Substitutions in a nanobody against a DUF4404 family protein

The nanobody covers a largely helical surface of a DUF4404 family protein from Methylothermaceae, where nonpolar side chains lie among acidic ones. The target sequence, which may be a single domain of the protein, is: MSEESKRRLSEGLARLQAELENLEADEATRQRLGDLARRVERQLEAGGEESHDSLLKELEAELLRFEVEHPRLTAILNDIMVALANMGI

The starting nanobody is: QVQLVESGGGLVQAGGSLRLSCAASGRTFRYYAMGWFRQAPGKERESVAAITSIRGTTHYADSVKGRFTISRDNSKNTVYLQMNSLKPEDTAVYYCAAGLGATLSSPSEAKYWGQGTQVTVSS

Co-folded model of the target and the binder:
């Protein structure tokens, strides 16, 4: 198991949380991304019962909304998804 | 840890076509933006084409627009570069690259590189 993947996920989560404070988006979008950040955090701490596939699919859905419009958020979300995929199975 | 291996390079006459392939290892391929760079002797490595991870949005250098097409197949972990109407100035080593974020417009944005495949266009 990868301490490197956990570190990468933790660093990605911190960057996501910081980016959300500056994000130009409506309240519903901010809440969805905030909820995703909390779900990522639970994966770090509890070894979560949530399927990595479910969380990955929702992260992908957000990228469809932002991929070229928010390059920093895109890089952050992609890094989180890579870390989750490397931890998951 | 993504490994990238290019294939499909070779010698072709001007006006001809080649299709490059880049096979990627690992289960995280679909989360990377992918691109092709090239480097001619004595020149700096330059971006040729890129494709984003989720939307598949493409970007091309002006010198290849209308002639080259990048595509990806996530089920095969493969990126392609279709090169049509080739010119002698397209002669270079072509590199597959992977990076995070939306663009691969400079070499510093790439995290992983292939070894390269030679494309030589004769007049």
């Amino acid at each position: 198991m990868s301490e490197e993947s956990k570190r990468r996920l933790s660093e990605g989560l911190a960057r996501l949380q910081a980016e959300l404070e500056n994000l130009e988006a409506d309240e519903a979008t901010r809440q969805r991304l905030g909820d995703l950040a909390r779900r990522v955090e639970r994966q770090l701490e509890a070894g979560g019962e949530e399927s990595h596939d479910s969380l990955l699919k929702e992260l992908e859905a957000e990228l469809l909304r932002f991929e070229v419009e928010h390059p920093r958020l895109t890089a952050i979300l992609n890094d989180i998804m890579v870390a989750l995929a490397n931890m998951g199975i | 840890q993504v490994q990238l291996v290019e294939s499909g390079g070779g010698l072709v006459q001007a006006g001809g076509s080649l299709r490059l392939s880049c096979a990627a290892s690992g289960r995280t391929f679909r989360y990377y933006a992918m691109g092709w760079f090239r480097q001619a002797p004595g020149k700096e490595r330059e971006s040729v084409a890129a494709i984003t991870s989720i939307r598949g949005t493409t970007h091309y250098a002006d010198s290849v627009k209308g002639r080259f097409t990048i595509s990806r197949d996530n089920s095969k972990n493969t990126v392609y570069l279709q090169m049509n109407s080739l010119k002698p100035e397209d002669t270079a080593v072509y590199y597959c690259a992977a990076g995070l974020g939306a663009t691969l417009s400079s070499p510093s944005e790439a995290k992983y590189w292939g070894q390269g495949t030679q494309v030589t266009v004769s007049s």

Residues are numbered sequentially along each chain, without an antibody numbering scheme. Every structure and binding outcome here comes from computation, and nothing has been measured. Each mutant is compared with its parent, the best design up to that point.

The first mutant changes threonine 28 to asparagine in the nanobody's CDR1, where the threonine rests against the target's Val82. With this substitution, binding is predicted to go down sharply. No reliable complex emerges, so the reason is uncertain, but the small, branched threonine may suit this nonpolar spot better than an amide does.

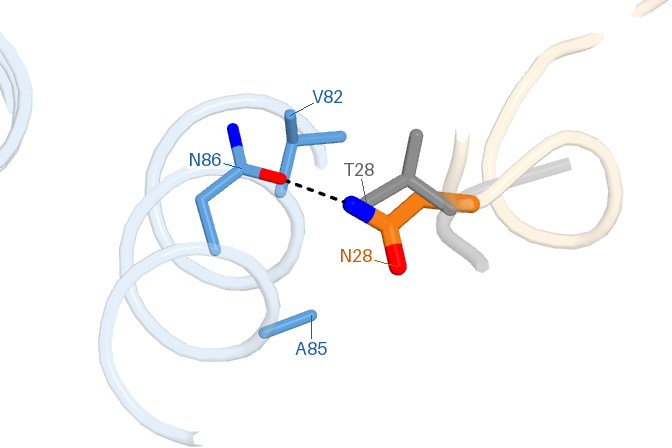
Threonine 28 to asparagine near Val82, Ala85 and Asn86, with the old side chain gray, the new one orange and target residues blue. These views use one predicted model apiece and draw its polar contacts as dashes; the text follows the consensus of the predictions, so the two can differ.

In CDR3, Lys111 lies near the target's Arg8, a like charge. Relative to the parent, changing lysine 111 to glutamate seems to leave predicted complex formation about the same. The glutamate only grazes Arg8, and the binder's Ile54 loses contact with the target's Glu60. Reversing a charge may achieve little when no salt bridge results.

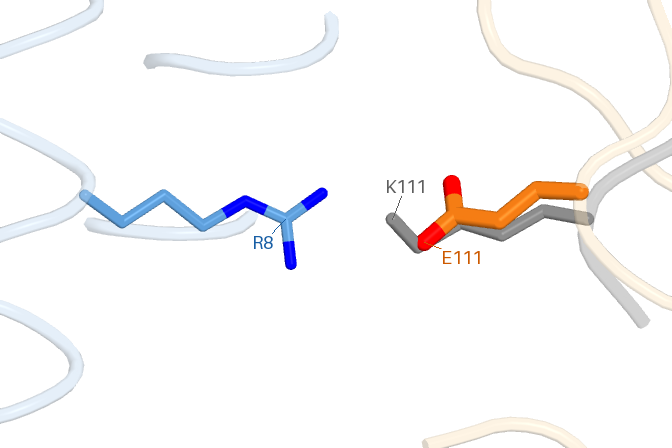
Lysine 111 to glutamate beside the target's Arg8.

The next mutant combines tyrosine 31 to histidine in CDR1 with threonine 52 to valine in CDR2. Tyr31 lies against the target's Leu56, Glu60, Met81, Val82 and Ala85, while Thr52 touches and hydrogen-bonds to its Glu67. The prediction is that binding is far down, with no dependable placement of the nanobody. Histidine offers less nonpolar surface and valine lacks a hydroxyl, but their effects cannot be separated.

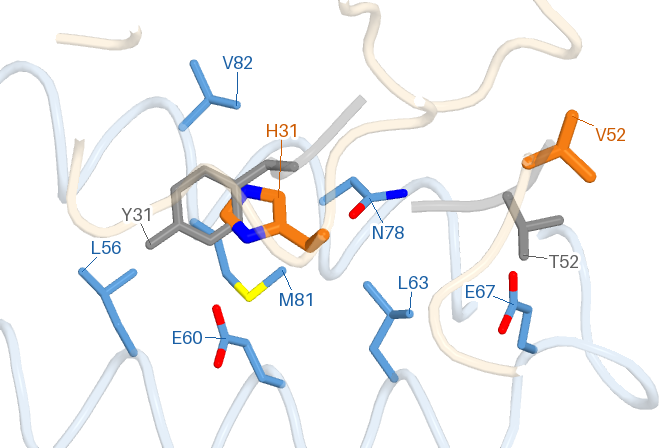
Tyrosine 31 to histidine and threonine 52 to valine, with target residues including Leu56, Glu60, Glu67 and Met81.

Serine 53 to alanine, in CDR2, is paired with leucine 100 to valine, in CDR3. Ser53 hydrogen-bonds to the target's Glu67 and Asn78, and Leu100 leans on its Asn78 and Asp79. For this pair, the model expects binding to hold. Ala53 keeps only the backbone bond to Glu67, and Val100 adds contact with the target's Ala75. The substitutions could each be neutral or could offset one another.

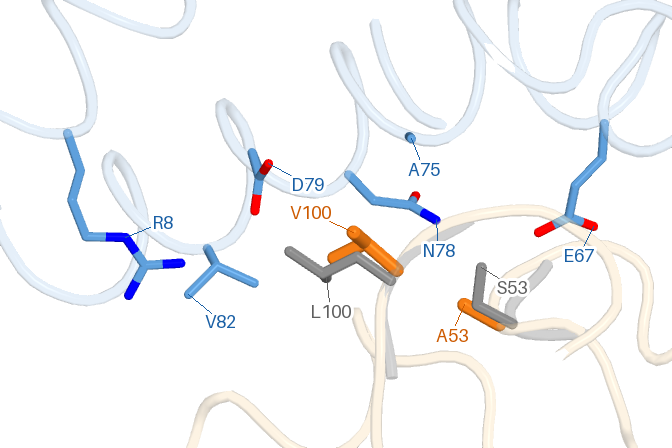
Serine 53 to alanine and leucine 100 to valine near the target's Glu67, Ala75, Asn78 and Asp79.

Tyrosine 32 to glycine removes a CDR1 ring that sits against the target's Val82. The predicted consequence is greatly weakened binding, and the complex cannot be modelled with confidence. Glycine probably leaves the valine less covered and makes the loop more flexible.

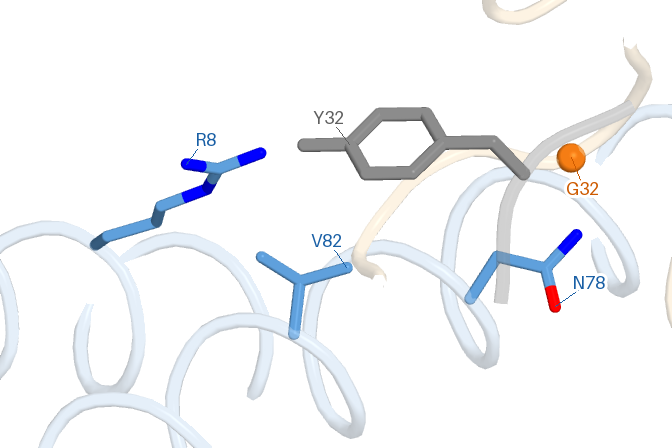
Tyrosine 32 to glycine, laid onto the parent's pose, with the target's Arg8, Asn78 and Val82.

Serine 53 to glycine removes the side chain that bonds to the target's Glu67 and Asn78. If this substitution is made, binding is expected to stay roughly flat. Gly53 merely brushes Glu67, which suggests that the serine's hydrogen bonds bring little net benefit.

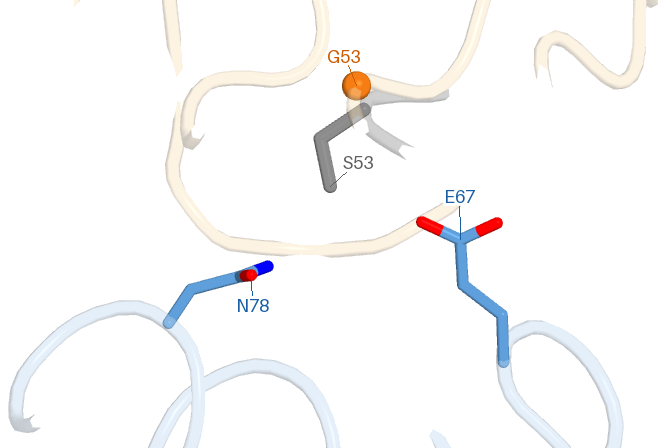
Serine 53 to glycine beside the target's Glu67 and Asn78.

Serine 53 to alanine now comes alone, replacing the same bonding side chain with a methyl group. Compared with the parent, it appears to favor complex formation in the model, and this mutant becomes the parent. The backbone bond to Glu67 remains, while the binder's Ile54 gains contact with the target's Met81, and Leu100 with its Ala75. Alanine may avoid the cost of burying a hydroxyl while steadying the loop more than glycine can. The earlier flat result suggests that Val100 offset this gain.

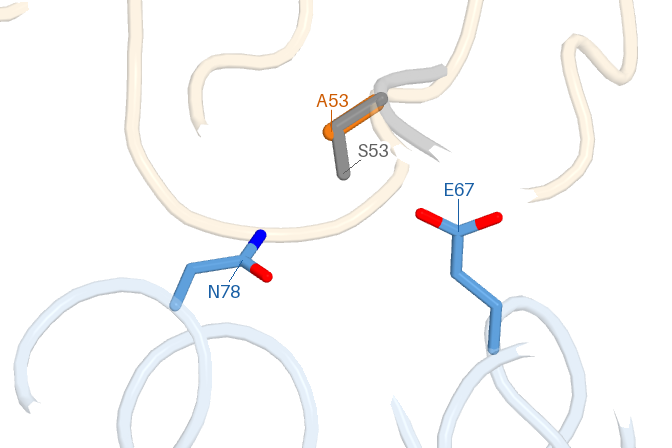
Serine 53 to alanine beside the target's Glu67 and Asn78.

Isoleucine 54 to arginine alters a CDR2 residue nestled among the target's Glu60, Leu63, Leu64, Glu67 and Met81. Here the call is that predicted binding is down. Arg54 forms a salt bridge with Glu60 and keeps the backbone bond to Glu67, but no longer packs against Leu64, Glu67 or Met81. The binder's Arg55 also loses packing against Glu67, although Leu100 gains a backbone bond to the target's Asn78. The new polar contacts apparently do not repay the lost fit.

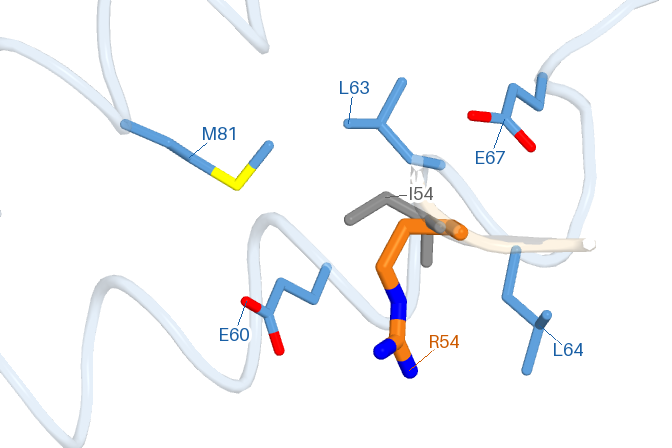
Isoleucine 54 to arginine among the target's Glu60, Leu63, Leu64, Glu67 and Met81.

Threonine 28 to tyrosine puts a ring where the threonine meets the target's Val82. The model expects binding to fall steeply, and it finds no convincing arrangement of the two proteins. Since asparagine also fares poorly, this position may depend on threonine's compact, branched shape.

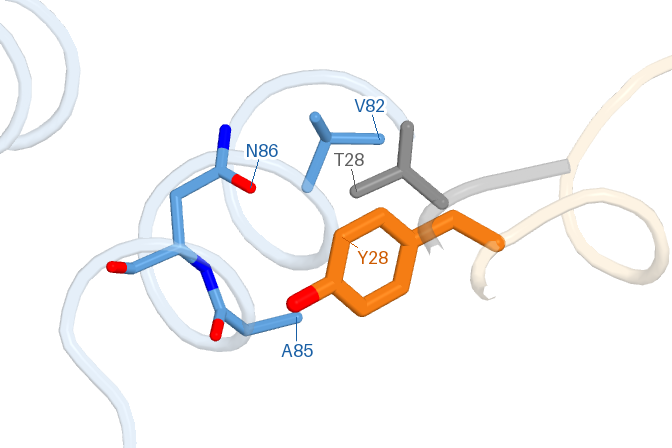
Threonine 28 to tyrosine near the target's Val82, Ala85 and Asn86.

Threonine 52 to histidine comes with glycine 101 to asparagine, in CDR3. Thr52 bonds to the target's Glu67, and Gly101 lightly skims its Pro71, Thr74, Ala75 and Asn78. The computed consequence is much weaker binding, without a trustworthy complex. Both substitutions add bulk close to the target, and either or both could be responsible.

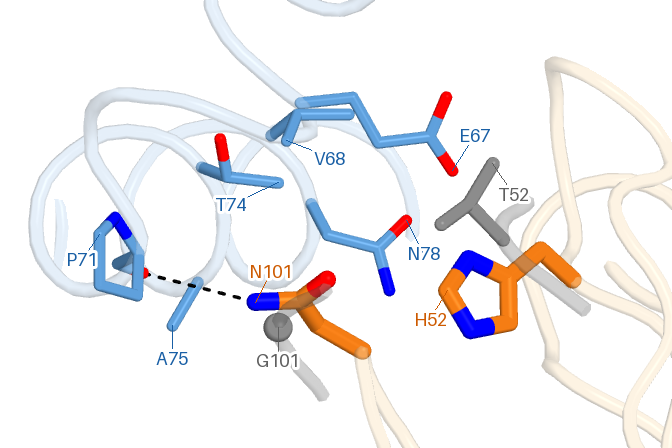
Threonine 52 to histidine and glycine 101 to asparagine, with target residues including Glu67, Pro71, Thr74 and Asn78.

Tyrosine 31 to phenylalanine takes the hydroxyl off a ring that, in this parent, contacts the target's Leu56, Met81, Val82 and Ala85. With this change, binding is predicted to go down. Phe31 keeps those contacts, but the binder's Ile54 loses the target's Glu60 and Met81, and Leu100 loses its Ala75. The hydroxyl may help set how the whole nanobody sits, though the ring's own contacts do not explain the loss.

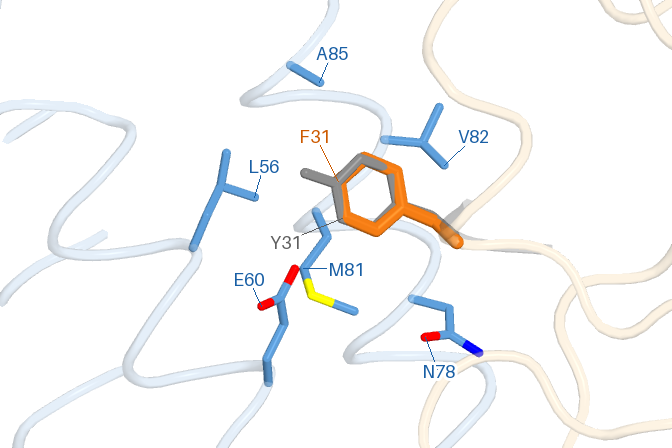
Tyrosine 31 to phenylalanine, with target residues including Leu56, Glu60, Met81, Val82 and Ala85.

Isoleucine 54 to leucine moves the branch point of the side chain lying among the target's Glu60, Leu63, Leu64, Glu67 and Met81. Relative to the parent, this seems to disfavor the modelled complex. Leu54 keeps the backbone bond to Glu67 but loses packing against Glu67 and Met81, and the binder's Tyr31 slips off the target's Leu56. Arginine gives up those same contacts at position 54, so shape probably matters here as well as nonpolar character.

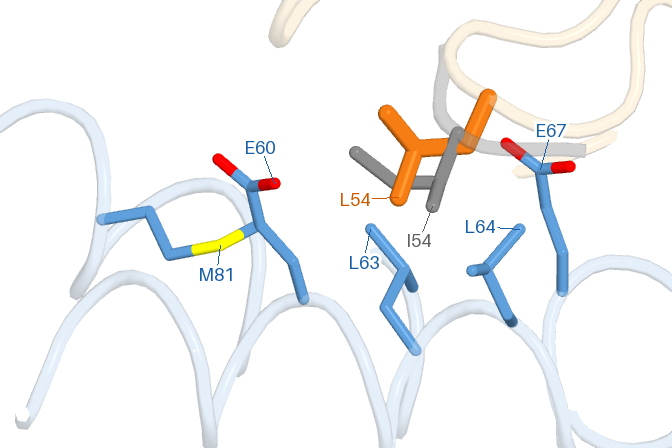
Isoleucine 54 to leucine among the target's Glu60, Leu63, Leu64, Glu67 and Met81.

Tyrosine 31 to glutamine and isoleucine 54 to valine together change the residues covering the target's nonpolar patch, from Leu56 and Ala85 across Met81 to Leu63 and Leu64. The call for this pair is a large drop in predicted binding. The nanobody has no well-defined position, plausibly because both replacements supply less nonpolar surface, though neither can be singled out.

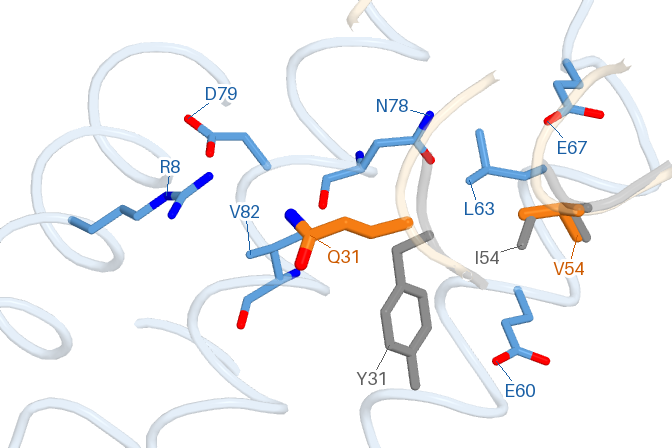
Tyrosine 31 to glutamine and isoleucine 54 to valine, laid onto the parent's pose, with target residues including Glu60, Leu63, Glu67 and Val82.

Alanine 33 to isoleucine enlarges a CDR1 residue that makes no consistent contact with the target. For this substitution, the model expects binding to rise, and the mutant becomes the parent. Ile33 makes no consistent contact either, so the interface does not explain the gain. The larger side chain might brace the binding loops from within.

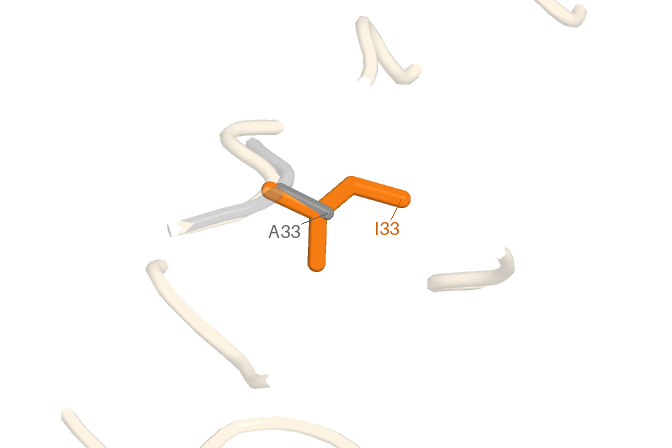
Alanine 33 to isoleucine, with no target residue close enough to be drawn.

Threonine 52 to alanine trims the side chain that touches and hydrogen-bonds to the target's Glu67. The predicted consequence is severely weakened binding. Ala52 has no lasting target contact, the binder's Ala53 and Ile54 lose their backbone bonds to Glu67, and Ile54 stops packing against it. A new backbone bond from Leu100 to the target's Asn78 does not compensate. Thr52 likely holds CDR2 in place around the glutamate, which also fits the poor results of the pairs containing valine or histidine here.

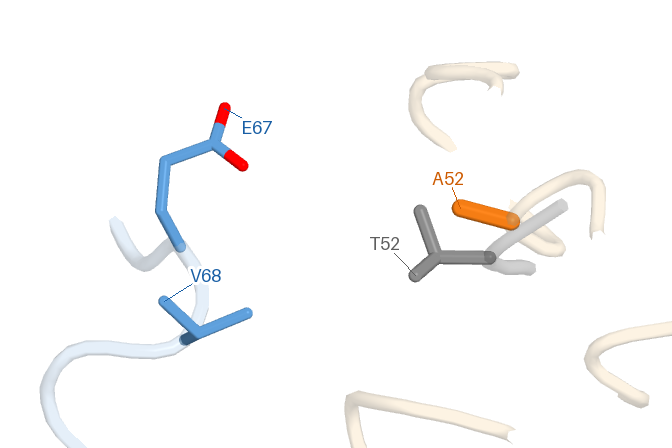
Threonine 52 to alanine near the target's Glu67 and Val68.

Leucine 100 to valine is next paired with lysine 111 to arginine. In the parent, Leu100 contacts the target's Asn78 and Asp79, and Lys111 is near its Arg8. If both substitutions are made, binding is predicted to go up, and this mutant becomes the parent. Val100 rests on Ala75 and Asn78, while Arg111 forms a salt bridge with Asp79. That bridge in place of a like-charge encounter is a plausible cause, but neither substitution is tested alone.

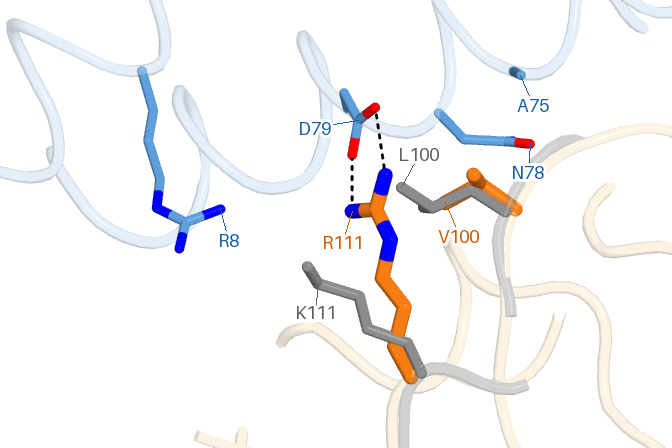
Leucine 100 to valine and lysine 111 to arginine, with the target's Arg8, Ala75, Asn78 and Asp79.

Arginine 55 to valine shortens a CDR2 residue with a long reach. Arg55 hydrogen-bonds to the target's backbone at Leu64 and Arg65, forms a salt bridge with Glu69, lies along Leu64 and Glu67, and bonds to Glu67 through its own backbone. Against the parent, the substitution seems to strongly disfavor the predicted complex, leaving its geometry uncertain. Valine presumably has neither the length nor the charged, hydrogen-bonding tip that this site rewards.

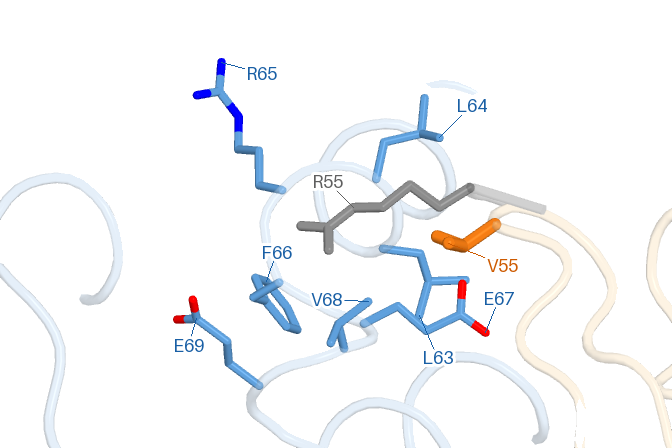
Arginine 55 to valine beside the target's stretch from Leu63 to Glu69.

Glycine 101 to proline changes a CDR3 residue whose backbone now hydrogen-bonds to the target's Asn78. The prediction here is that binding is far down, with no credible complex. Proline restricts the backbone, lacks an amide hydrogen and adds bulk. Together with the earlier pair containing asparagine, this suggests there may be little room for a side chain.

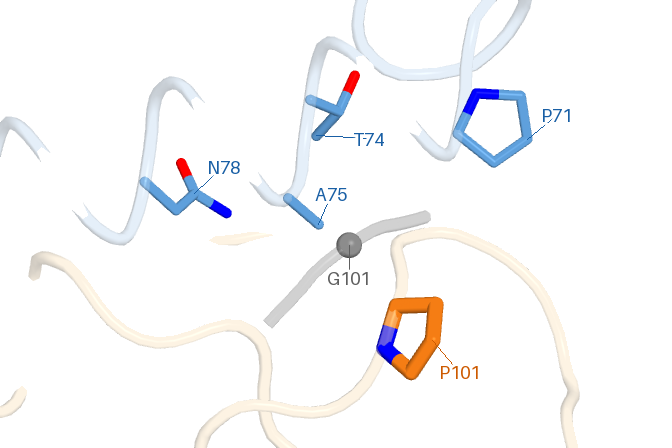
Glycine 101 to proline near the target's Pro71, Thr74, Ala75 and Asn78.

The best design overall carries alanine 33 to isoleucine, serine 53 to alanine, leucine 100 to valine and lysine 111 to arginine. It is predicted to bind far better than the starting nanobody, with a confidently modelled interface. Its sequence is: QVQLVESGGGLVQAGGSLRLSCAASGRTFRYYIMGWFRQAPGKERESVAAITAIRGTTHYADSVKGRFTISRDNSKNTVYLQMNSLKPEDTAVYYCAAGVGATLSSPSEARYWGQGTQVTVSS

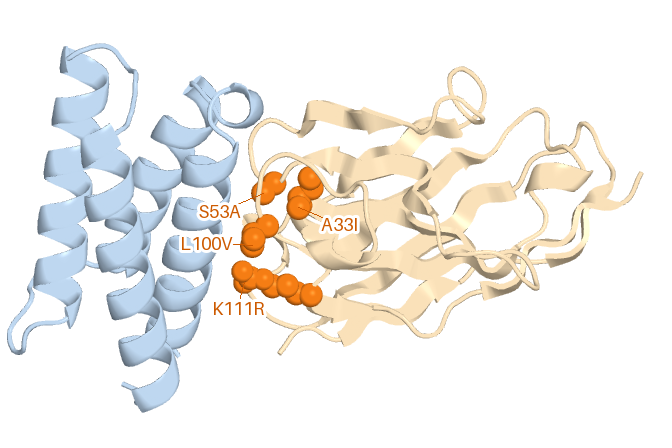
The final complex, with the target pale blue, the binder pale orange and the side chains that differ from the start as orange spheres.

Against this target, the predictions favor a binder that covers the nonpolar patch and engages the acidic residues around it. In CDR1, they favor a compact threonine at 28 and tyrosine at 32 against the target's Val82. Tyr31 spans the target's Leu56, Met81 and Ala85, and in the final model it also hydrogen-bonds to Glu60, which forms a salt bridge with the binder's Arg30. Isoleucine is preferred to alanine at 33, apparently for an indirect reason.

In CDR2, the predictions favor holding the target's Glu67 with the side chain of Thr52 and the backbone of residues 53 to 55. That goes with a small alanine at 53, isoleucine at 54 against the target's Leu63 and Leu64, and arginine at 55 reaching its backbone and Glu69. In CDR3, they favor keeping Gly101 beside the target's Asn78, and Val100 together with an Arg111 that reaches its Asp79. They argue against removing the tyrosine rings or the hydroxyl at 31, replacing either threonine, shortening Arg55, placing proline at 101, or trading the fit of Ile54 for a salt bridge.